# Side-chain replacements in an antibody Fv modelled against a cullin neddylation domain

The surface covered by the binder spanned two helices, a loop and the C-terminal end of the target, a cullin neddylation domain-containing protein from Digenea, possibly represented here by a single domain. The binder was an antibody Fv. All complex structures and all effects on binding were computed, and none was measured.

Target sequence: MPLTPENQVQSITVKESEPERQETRARADENRRYVIEATIVRVMKARKTLGHGQLVVEVIEQLKSRFVPTPVMIKQRIESLIEREFLARMEDDRRVYRYLA

Starting Fv: VH: DVQLQESGPSLVKPSQTLSLTCSVTGDSILSRSWSWIRKFPGNRLEYMGYVSYDGSVYYNPSLKSRISITRDTSKNQYYLDLNSVTTEDTATYYCANVAGIYWGQGTLVTVSA VL: DIVLTQSPATLSVTPGNSVSLSCRASQSIFFFLHWYQQKSHESPRLLIKFIDDALSGIPSRFSGSGSGTDFTLSINSVETEDFGMYFCQQGVSKPFTFGGGTKLEIK

Co-folded model of the target and the binder:
Amino acid sequence: MPLTPENQVQSITVKESEPERQETRARADENRRYVIEATIVRVMKARKTLGHGQLVVEVIEQLKSRFVPTPVMIKQRIESLIEREFLARMEDDRRVYRYLA
Amino acid sequence: DVQLQESGPSLVKPSQTLSLTCSVTGDSILSRSWSWIRKFPGNRLEYMGYVSYDGSVYYNPSLKSRISITRDTSKNQYYLDLNSVTTEDTATYYCANVAGIYWGQGTLVTVSA
Amino acid sequence: DIVLTQSPATLSVTPGNSVSLSCRASQSIFFFLHWYQQKSHESPRLLIKFIDDALSGIPSRFSGSGSGTDFTLSINSVETEDFGMYFCQQGVSKPFTFGGGTKLEIK
């Protein structure tokens, strides 16, 4: 699991305060959420329907060269996309998603 | 087919609560997430918030202490309550599903003494 | 909040000509840029979601392009029914925000 390098050596040219470091981590986490959501949308546009397990695998495969998202992060982003009606759960099997055109 | 219709007063006095109803036909209110969006004079649109299919809510932080969005599944309706209005809340109010596919016709609400 | 800046504010065009409308975001919104049309006395109509994914029933003369922070709505051979307001909307970062709009009017 790649950790945020909070304990890495600070830049010797500019010292960040603790509030500045927290803000930087928050922006990085926000950006990761956007990247995960964009990847989910791209996969689901192509697949039209896809089960949860397969979607998680495909998202991880597409993102692993940038960072490795956890299954929990991916599930949270799927739920956010369903809430915003970009995806829906299938009526007959709620572990399967479909892309809403 | 899915249709949405806003209803409520067209005139509200400052400091009162603006209350609107969106009636949904052609689909169950439980199957989608439903939003309120308003357009101010001068064509500025603001996303006010929504109630999700599971009943959870999202509110725009600019409105957080004043806004409430609720639903009544037996009537297939959802509601906007906006407390403590001022003349700056004068706008055309729209109900819509969160994806933005179905919209009501809009209702102009004027806040005036 | 993510600010969407649309330009120009007004576009005057003769029917049959083509136009491009710009939307620029204050920070990256990835693919989460949507385009709406609103004609006088009508409700907004979603035209295109996720930059370039036109909804069913939207005429093919409408297309979207762009990435990251810089997005374009193109209308090839504008028809008289196309005049009205056009808004971009970002759906990635809460609060969701709209651009200030471009008015497309007859020249």
């Amino acid at each position: 699991m790649p950790l945020t390098p909070e304990n890495q050596v600070q830049s010797i040219t500019v010292k960040e305060s603790e509030p500045e470091r927290q803000e930087t981590r928050a922006r990085a986490d926000e950006n990761r959420r956007y990247v995960i959501e964009a990847t989910i949308v791209r996969v689901m546009k192509a697949r039209k329907t896809l089960g949860h397990g397969q979607l998680v695998v495909e998202v991880i495969e597409q993102l692993k060269s940038r960072f490795v998202p956890t299954p929990v992060m991916i599930k949270q982003r799927i739920e956010s996309l369903i809430e915003r009606e970009f995806l829906a759960r299938m009526e007959d099997d709620r572990r399967v998603y479909r892309y809403l055109a | 087919d899915v249709q949405l219709q806003e209803s409520g007063p067209s005139l509200v006095k400052p400091s009162q609560t603006l209350s609107l109803t969106c009636s949904v036909t052609g689909d169950s209110i439980l199957s989608r997430s439903w939003s309120w969006i308003r357009k101010f004079p001068g064509n500025r649109l603001e996303y006010m918030g929504y109630v999700s299919y599971d009943g959870s809510v999202y509110y725009n932080p600019s409105l957080k202490s004043r806004i409430s969005i609720t639903r009544d599944t037996s009537k297939n309706q959802y509601y906007l309550d906006l407390n403590s209005v001022t003349t700056e809340d004068t706008a055309t109010y729209y109900c819509a599903n969160v994806a933005g596919i179905y919209w009501g016709q809009g209702t102009l609400v004027t806040v005036s003494a | 909040d993510i600010v969407l800046t649309q330009s120009p504010a007004t576009l005057s065009v003769t029917p049959g000509n083509s136009v491009s409308l710009s939307c620029r975001a204050s920070q990256s919104i990835f693919f989460f840029l949507h385009w709406y049309q609103q004609k006088s006395h009508e409700s907004p109509r979603l035209l295109i979601k996720f930059i370039d994914d036109a909804l069913s029933g939207i005429p093919s003369r409408f297309s979207g392009s762009g990435s990251g922070t810089d997005f374009t709505l193109s209308i090839n051979s504008v028809e008289t029914e196309d005049f009205g307001m056009y808004f971009c909307q970002q759906g990635v970062s809460k609060p969701f925000t709209f651009g200030g709009g471009t008015k497309l009017e007859i020249k």

Numbering was sequential along each chain. Binder residues are marked VH or VL, and unmarked residues belong to the target. Each mutant was compared with the parent, the best design up to that point.

## 1. VL D53→E

VL D53, in CDR-L2, lay against K45 and hydrogen-bonded to Y99. Its replacement with glutamate was a predicted gain for binding, and the mutant became the parent. The glutamate kept the hydrogen bond, packed against Y99 and formed a salt bridge with K45, although VH R32 lost its salt bridge to E85. The extra methylene probably brought the carboxylate within better reach of the lysine.

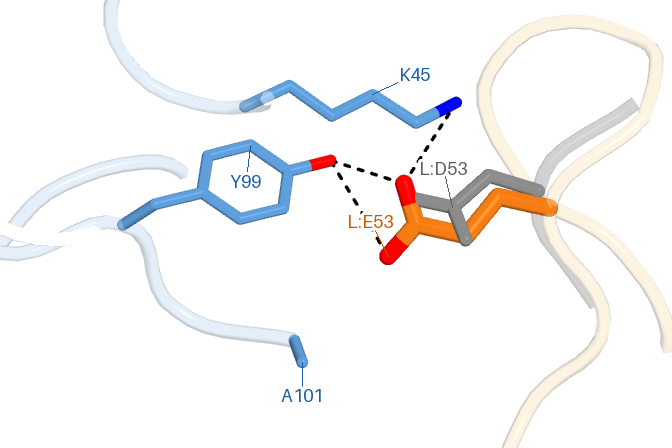
VL D53→E beside K45, Y99 and A101, with the old side chain in gray, the new one in orange and target residues in blue. In every panel, a dashed line is a polar contact in that particular model; the text counts only contacts that most of the models share.

## 2. VL E53→D and VL S93→V

VL E53 engaged K45 and Y99, while VL S93, in CDR-L3, hydrogen-bonded to E30 and Y34. With both replaced, the modelled complex weakened, and the parent was retained. Aspartate gave up the K45 salt bridge, and valine, lacking a hydroxyl, merely rested on Y34. Either loss could have contributed.

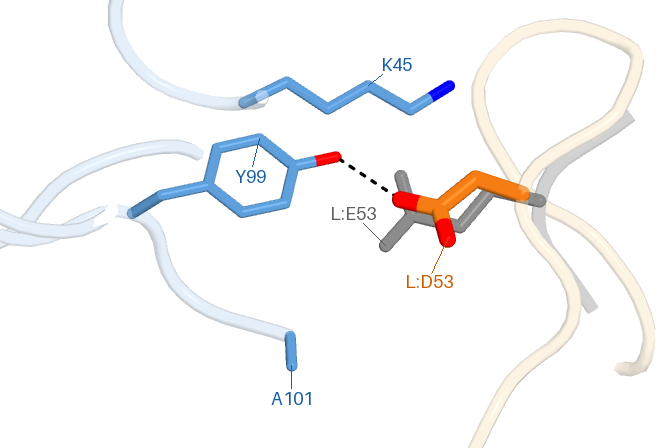
VL E53→D with K45, Y99 and A101.

## 3. VH S52→R

VH S52, in CDR-H2, sat against E83. Arginine here appeared to impair predicted binding severely and was not kept. The complex could not be modelled reliably, so no contacts were available to explain the result.

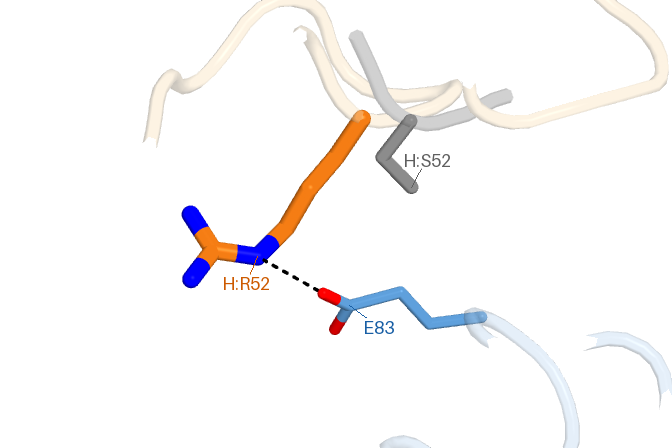
VH S52→R with E83.

## 4. VH S33→A and VL S93→K

VH S33, in CDR-H1, hydrogen-bonded to the E83 backbone and, through its own backbone, to E85; VL S93 bonded to E30 and Y34. The double mutant was predicted to be a roughly equivalent binder, and the parent stood. Alanine only grazed E83 and E85, whereas lysine lay along Y34 and paired with E30. VH R32 also regained its salt bridge, and VH S52 bonded to E83. Gains and losses may have cancelled.

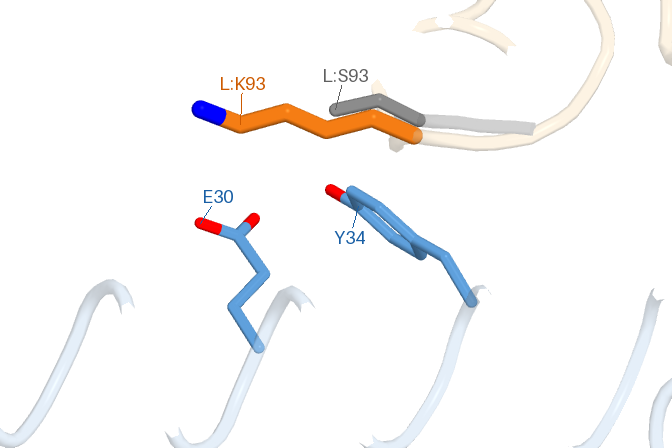
VL S93→K with E30 and Y34.

## 5. VH Y53→G and VL F50→W

VH Y53, in CDR-H2, covered I82 and E83, and VL F50, in CDR-L2, nestled among V41, F86 and Y99. In the predictions this mutant looked like a step backward, and it was dropped. Glycine made no lasting contact. Tryptophan added contact with K45 and a hydrogen bond to Y99, but VL F32 lost touch with F86. A more flexible CDR-H2 or crowding by the indole could have been responsible.

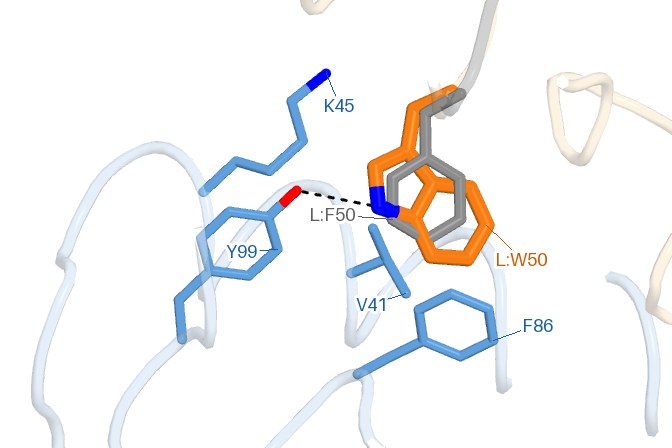
VL F50→W with V41, K45, F86 and Y99.

## 6. VH S33→N

VH S33 held E83 and E85 through hydrogen bonds. The asparagine mutant was classed as lowering predicted affinity and was set aside. Both bonds survived, and the VH V98 backbone gained one to E85, but VH Y53 came away from I82 and E83. The larger side chain may have disturbed the local fit, though the contacts gave no clear cause.

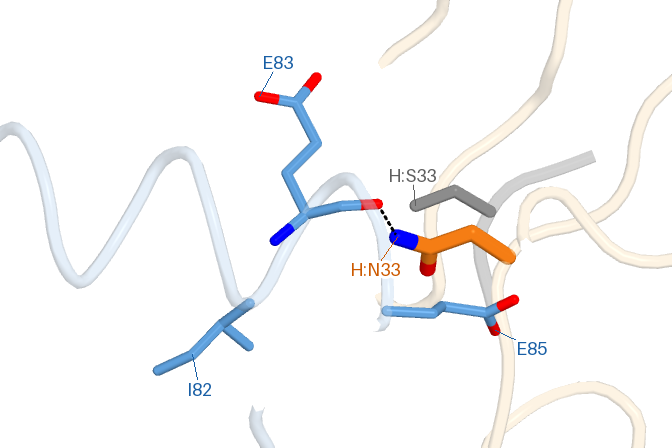
VH S33→N with I82, E83 and E85.

## 7. VL F31→I

VL F31, in CDR-L1, rested on the helical residues A38 and V41. Isoleucine was a gain for modelled binding and was carried forward. It touched the same residues; elsewhere, the VH V98 backbone bonded to E85, and VL F32 withdrew from V41 and F86. A compact aliphatic group perhaps fitted this shallow nonpolar patch better than a ring.

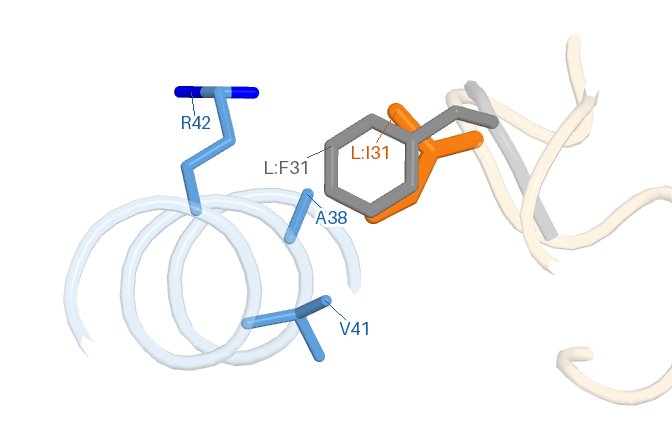
VL F31→I with A38, V41 and R42.

## 8. VH S52→R

VH S52 still lay against E83 in the parent carrying VL I31. Owing to its replacement with arginine, the predicted complex weakened greatly, and serine stayed. Arginine did form a salt bridge with E83, but VH Y53 lost contact with that residue and VH V98 lost its bond to E85. The site probably had too little room for so long a side chain, despite the complementary charge.

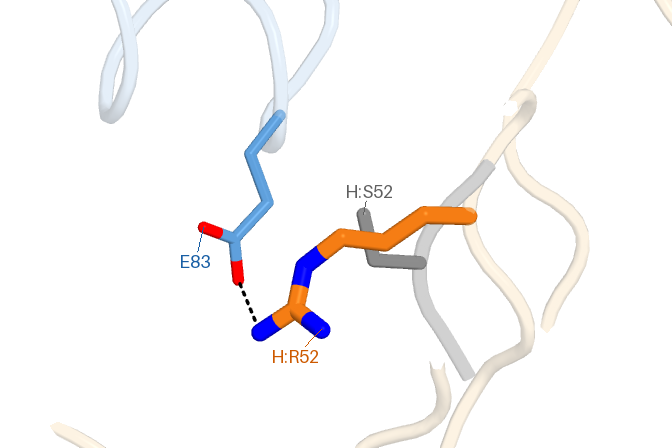
VH S52→R with E83.

## 9. VL E53→D

VL E53 paired with K45 and both packed against and bonded to Y99. Modelled alone, the return to aspartate appeared to impair binding, so glutamate was retained. Aspartate kept the Y99 contacts but not the salt bridge, and VL S93 lost its bond to E30. VL D52 paired with K45 instead, apparently without compensating. As in mutant 1, side-chain reach seemed to matter even at constant charge.

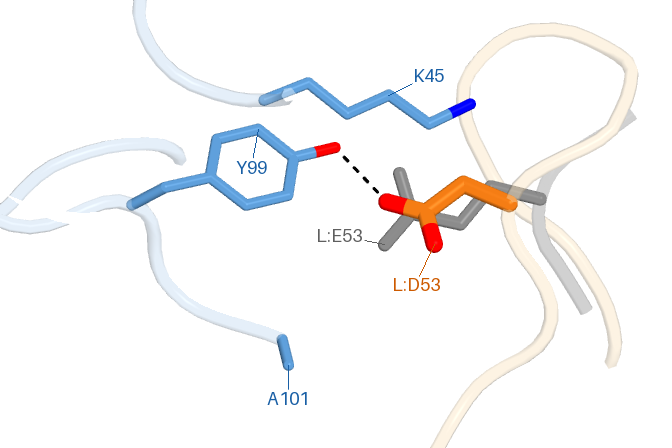
VL E53→D with K45, Y99 and A101.

## 10. VH R32→K

VH R32, in CDR-H1, lay against E85, without a salt bridge in this parent. The computed verdict on lysine was an equivalent binder, and arginine remained. Lysine preserved the contact, although the bond from VH V98 to E85 disappeared. Either long, basic side chain seemed acceptable beside this glutamate.

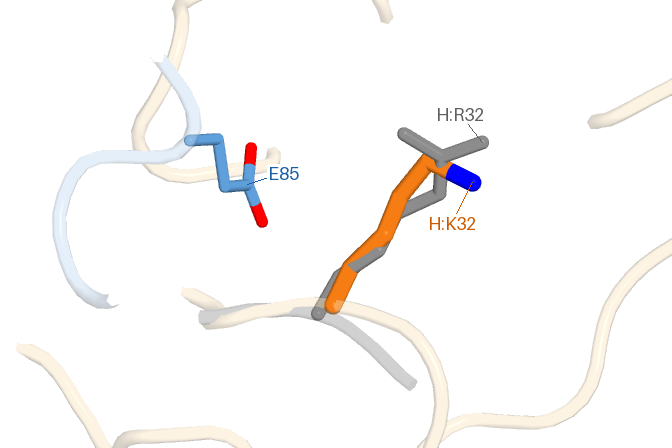
VH R32→K with E85.

## 11. VH Y53→T

VH Y53 leaned on I82 and E83. The threonine mutant looked about level with the parent in predicted binding and was not adopted. Threonine made no persistent contact with the target, suggesting that the ring contributed little. Loss of that packing alone was therefore an unlikely explanation for mutants 5, 6 and 8.

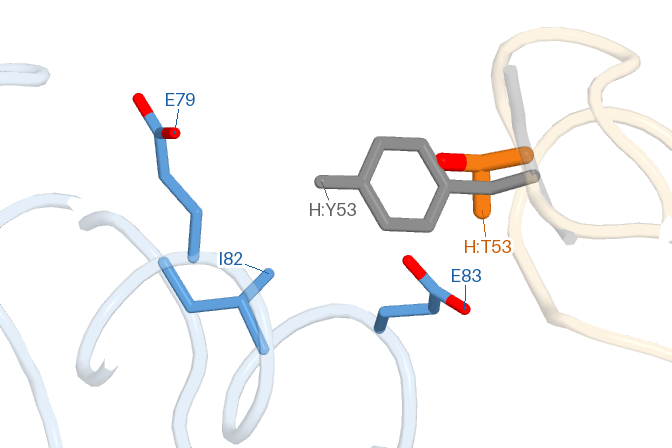
VH Y53→T with E79, I82 and E83.

## 12. VL E53→W

VL E53 linked K45 and Y99 through its carboxylate. Tryptophan was classed as sharply lowering predicted affinity and was discarded. It packed against both residues but made neither the salt bridge nor the hydrogen bond, and VH V98 lost its bond to E85. Aromatic bulk was apparently a poor substitute for these polar interactions.

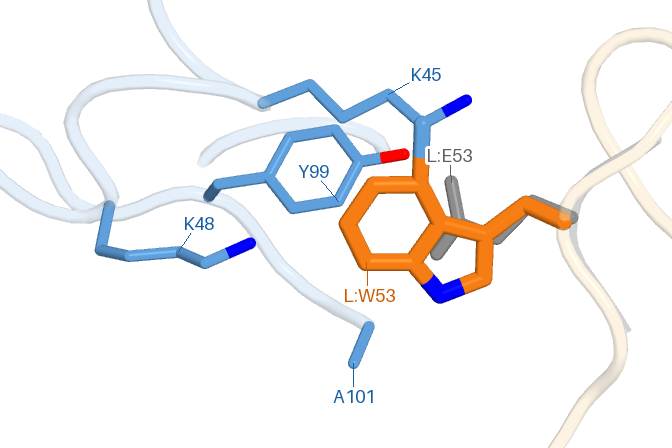
VL E53→W with K45, K48, Y99 and A101.

## 13. VH S33→N and VH S52→R

Both serines contacted E83, and VH S33 also bonded to E85. Replacing them together was a predicted loss for binding, and the parent was unchanged. Asparagine kept the hydrogen bonds and arginine paired with E83, but VH Y53 left the target and VL S93 released E30. Each replacement had been unfavorable alone, and the combination was consistent with limited space around E83.

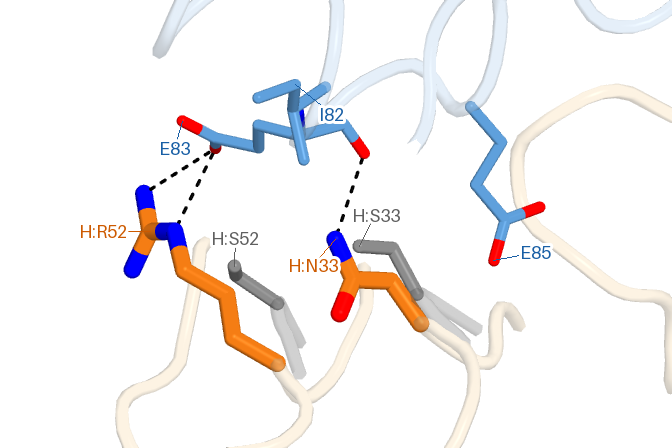
VH S33→N and VH S52→R with I82, E83 and E85.

## 14. VH S52→V and VH A99→K

VH S52 touched E83, while VH A99, in CDR-H3, lay against E85 and bonded to it through the backbone. With these replacements the modelled complex strengthened, and both entered the parent. Valine stayed against E83. Lysine packed along E85 and F86 and hydrogen-bonded to the backbones of E85, L100 and A101. Nearby, VH R32 recovered its salt bridge and the framework residue VL K49 engaged F86 and Y99, while VH S33 lost its bond to E85. The lysine amine plausibly suited the exposed backbone oxygens, but neither replacement was tested alone, so the credit could not be divided.

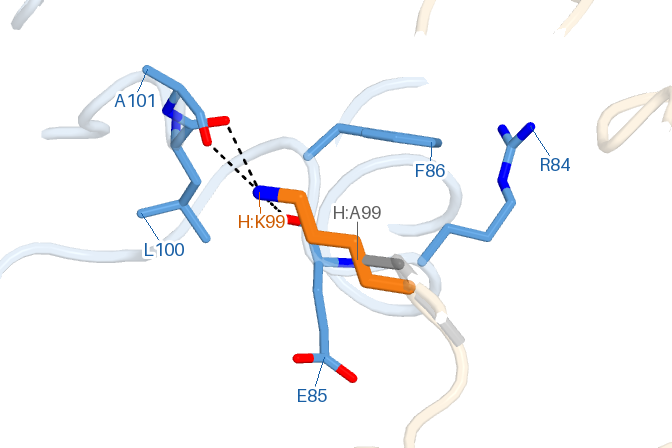
VH A99→K with R84, E85, F86, L100 and A101.

## 15. VL F30→V

VL F30, in CDR-L1, packed against Y34 and V35. Valine appeared to enhance predicted binding and was carried forward. It kept contact with Y34 and exchanged V35 for A38. As at VL position 31, a smaller branched side chain may have settled more comfortably against this helix.

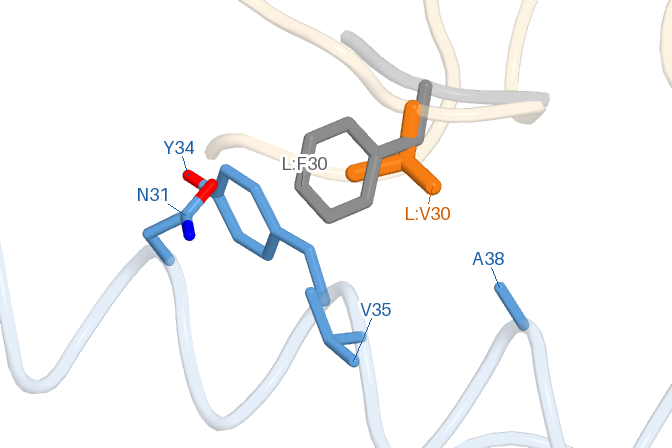
VL F30→V with N31, Y34, V35 and A38.

## 16. VH Y53→F

VH Y53 still rested on I82 and E83. Phenylalanine gave an equivalent binder by prediction, and tyrosine was left in place. The ring kept the same contacts, implying that the hydroxyl was dispensable.

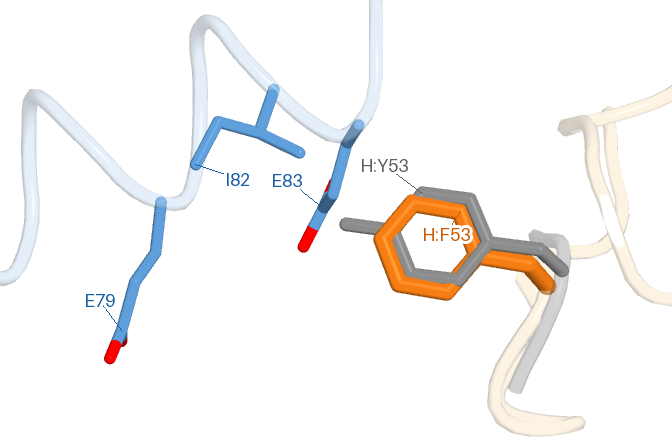
VH Y53→F with E79, I82 and E83.

## The best design and the preferences of the target

Mutant 15 was the best design overall, with a confidently modelled interface and far better predicted binding than the starting Fv. It carried VH S52→V, VH A99→K, VL F30→V, VL F31→I and VL D53→E.

Final Fv: VH: DVQLQESGPSLVKPSQTLSLTCSVTGDSILSRSWSWIRKFPGNRLEYMGYVVYDGSVYYNPSLKSRISITRDTSKNQYYLDLNSVTTEDTATYYCANVKGIYWGQGTLVTVSA VL: DIVLTQSPATLSVTPGNSVSLSCRASQSIVIFLHWYQQKSHESPRLLIKFIDEALSGIPSRFSGSGSGTDFTLSINSVETEDFGMYFCQQGVSKPFTFGGGTKLEIK

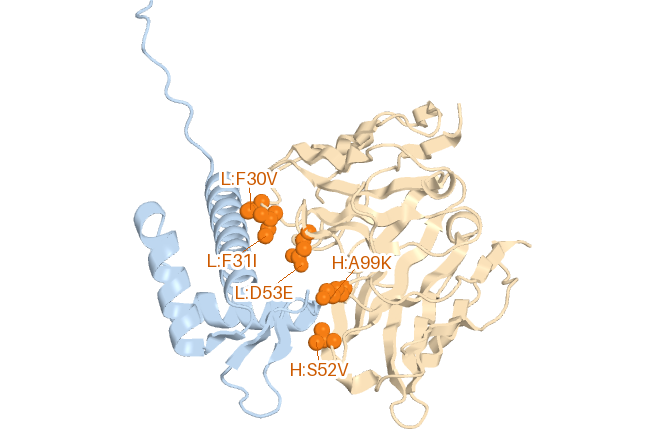
The whole final complex, with the target in pale blue, the binder in pale orange and side chains that differ from the start as orange spheres.

On the helical face formed by Y34, A38 and V41, the predictions favored branched aliphatic residues over phenylalanine at VL positions 30 and 31. At K45 and Y99 they favored glutamate at VL position 53, which was acidic and long enough to engage both. Aspartate did less well there, and tryptophan far less well.

Around E83, they favored small residues at VH positions 33 and 52. Asparagine at the former and especially arginine at the latter were replacements to avoid, even when a salt bridge formed. Lysine at VH position 99, reaching the backbone of E85 and the C-terminal residues, was favored in combination with valine at VH position 52. VH position 32 accepted either arginine or lysine, and VH position 53 tolerated threonine or phenylalanine.

The rest of the modelled interface was carried largely by VH Y50 on E83, VH N97 on E85, VH V98 and CDR-L3 on R84, VL F32 on E37 and A38, VL F50 among V41, F86 and Y99, and VL S93 on E30 and Y34. None of these was varied alone, so the predictions gave no reason to change them.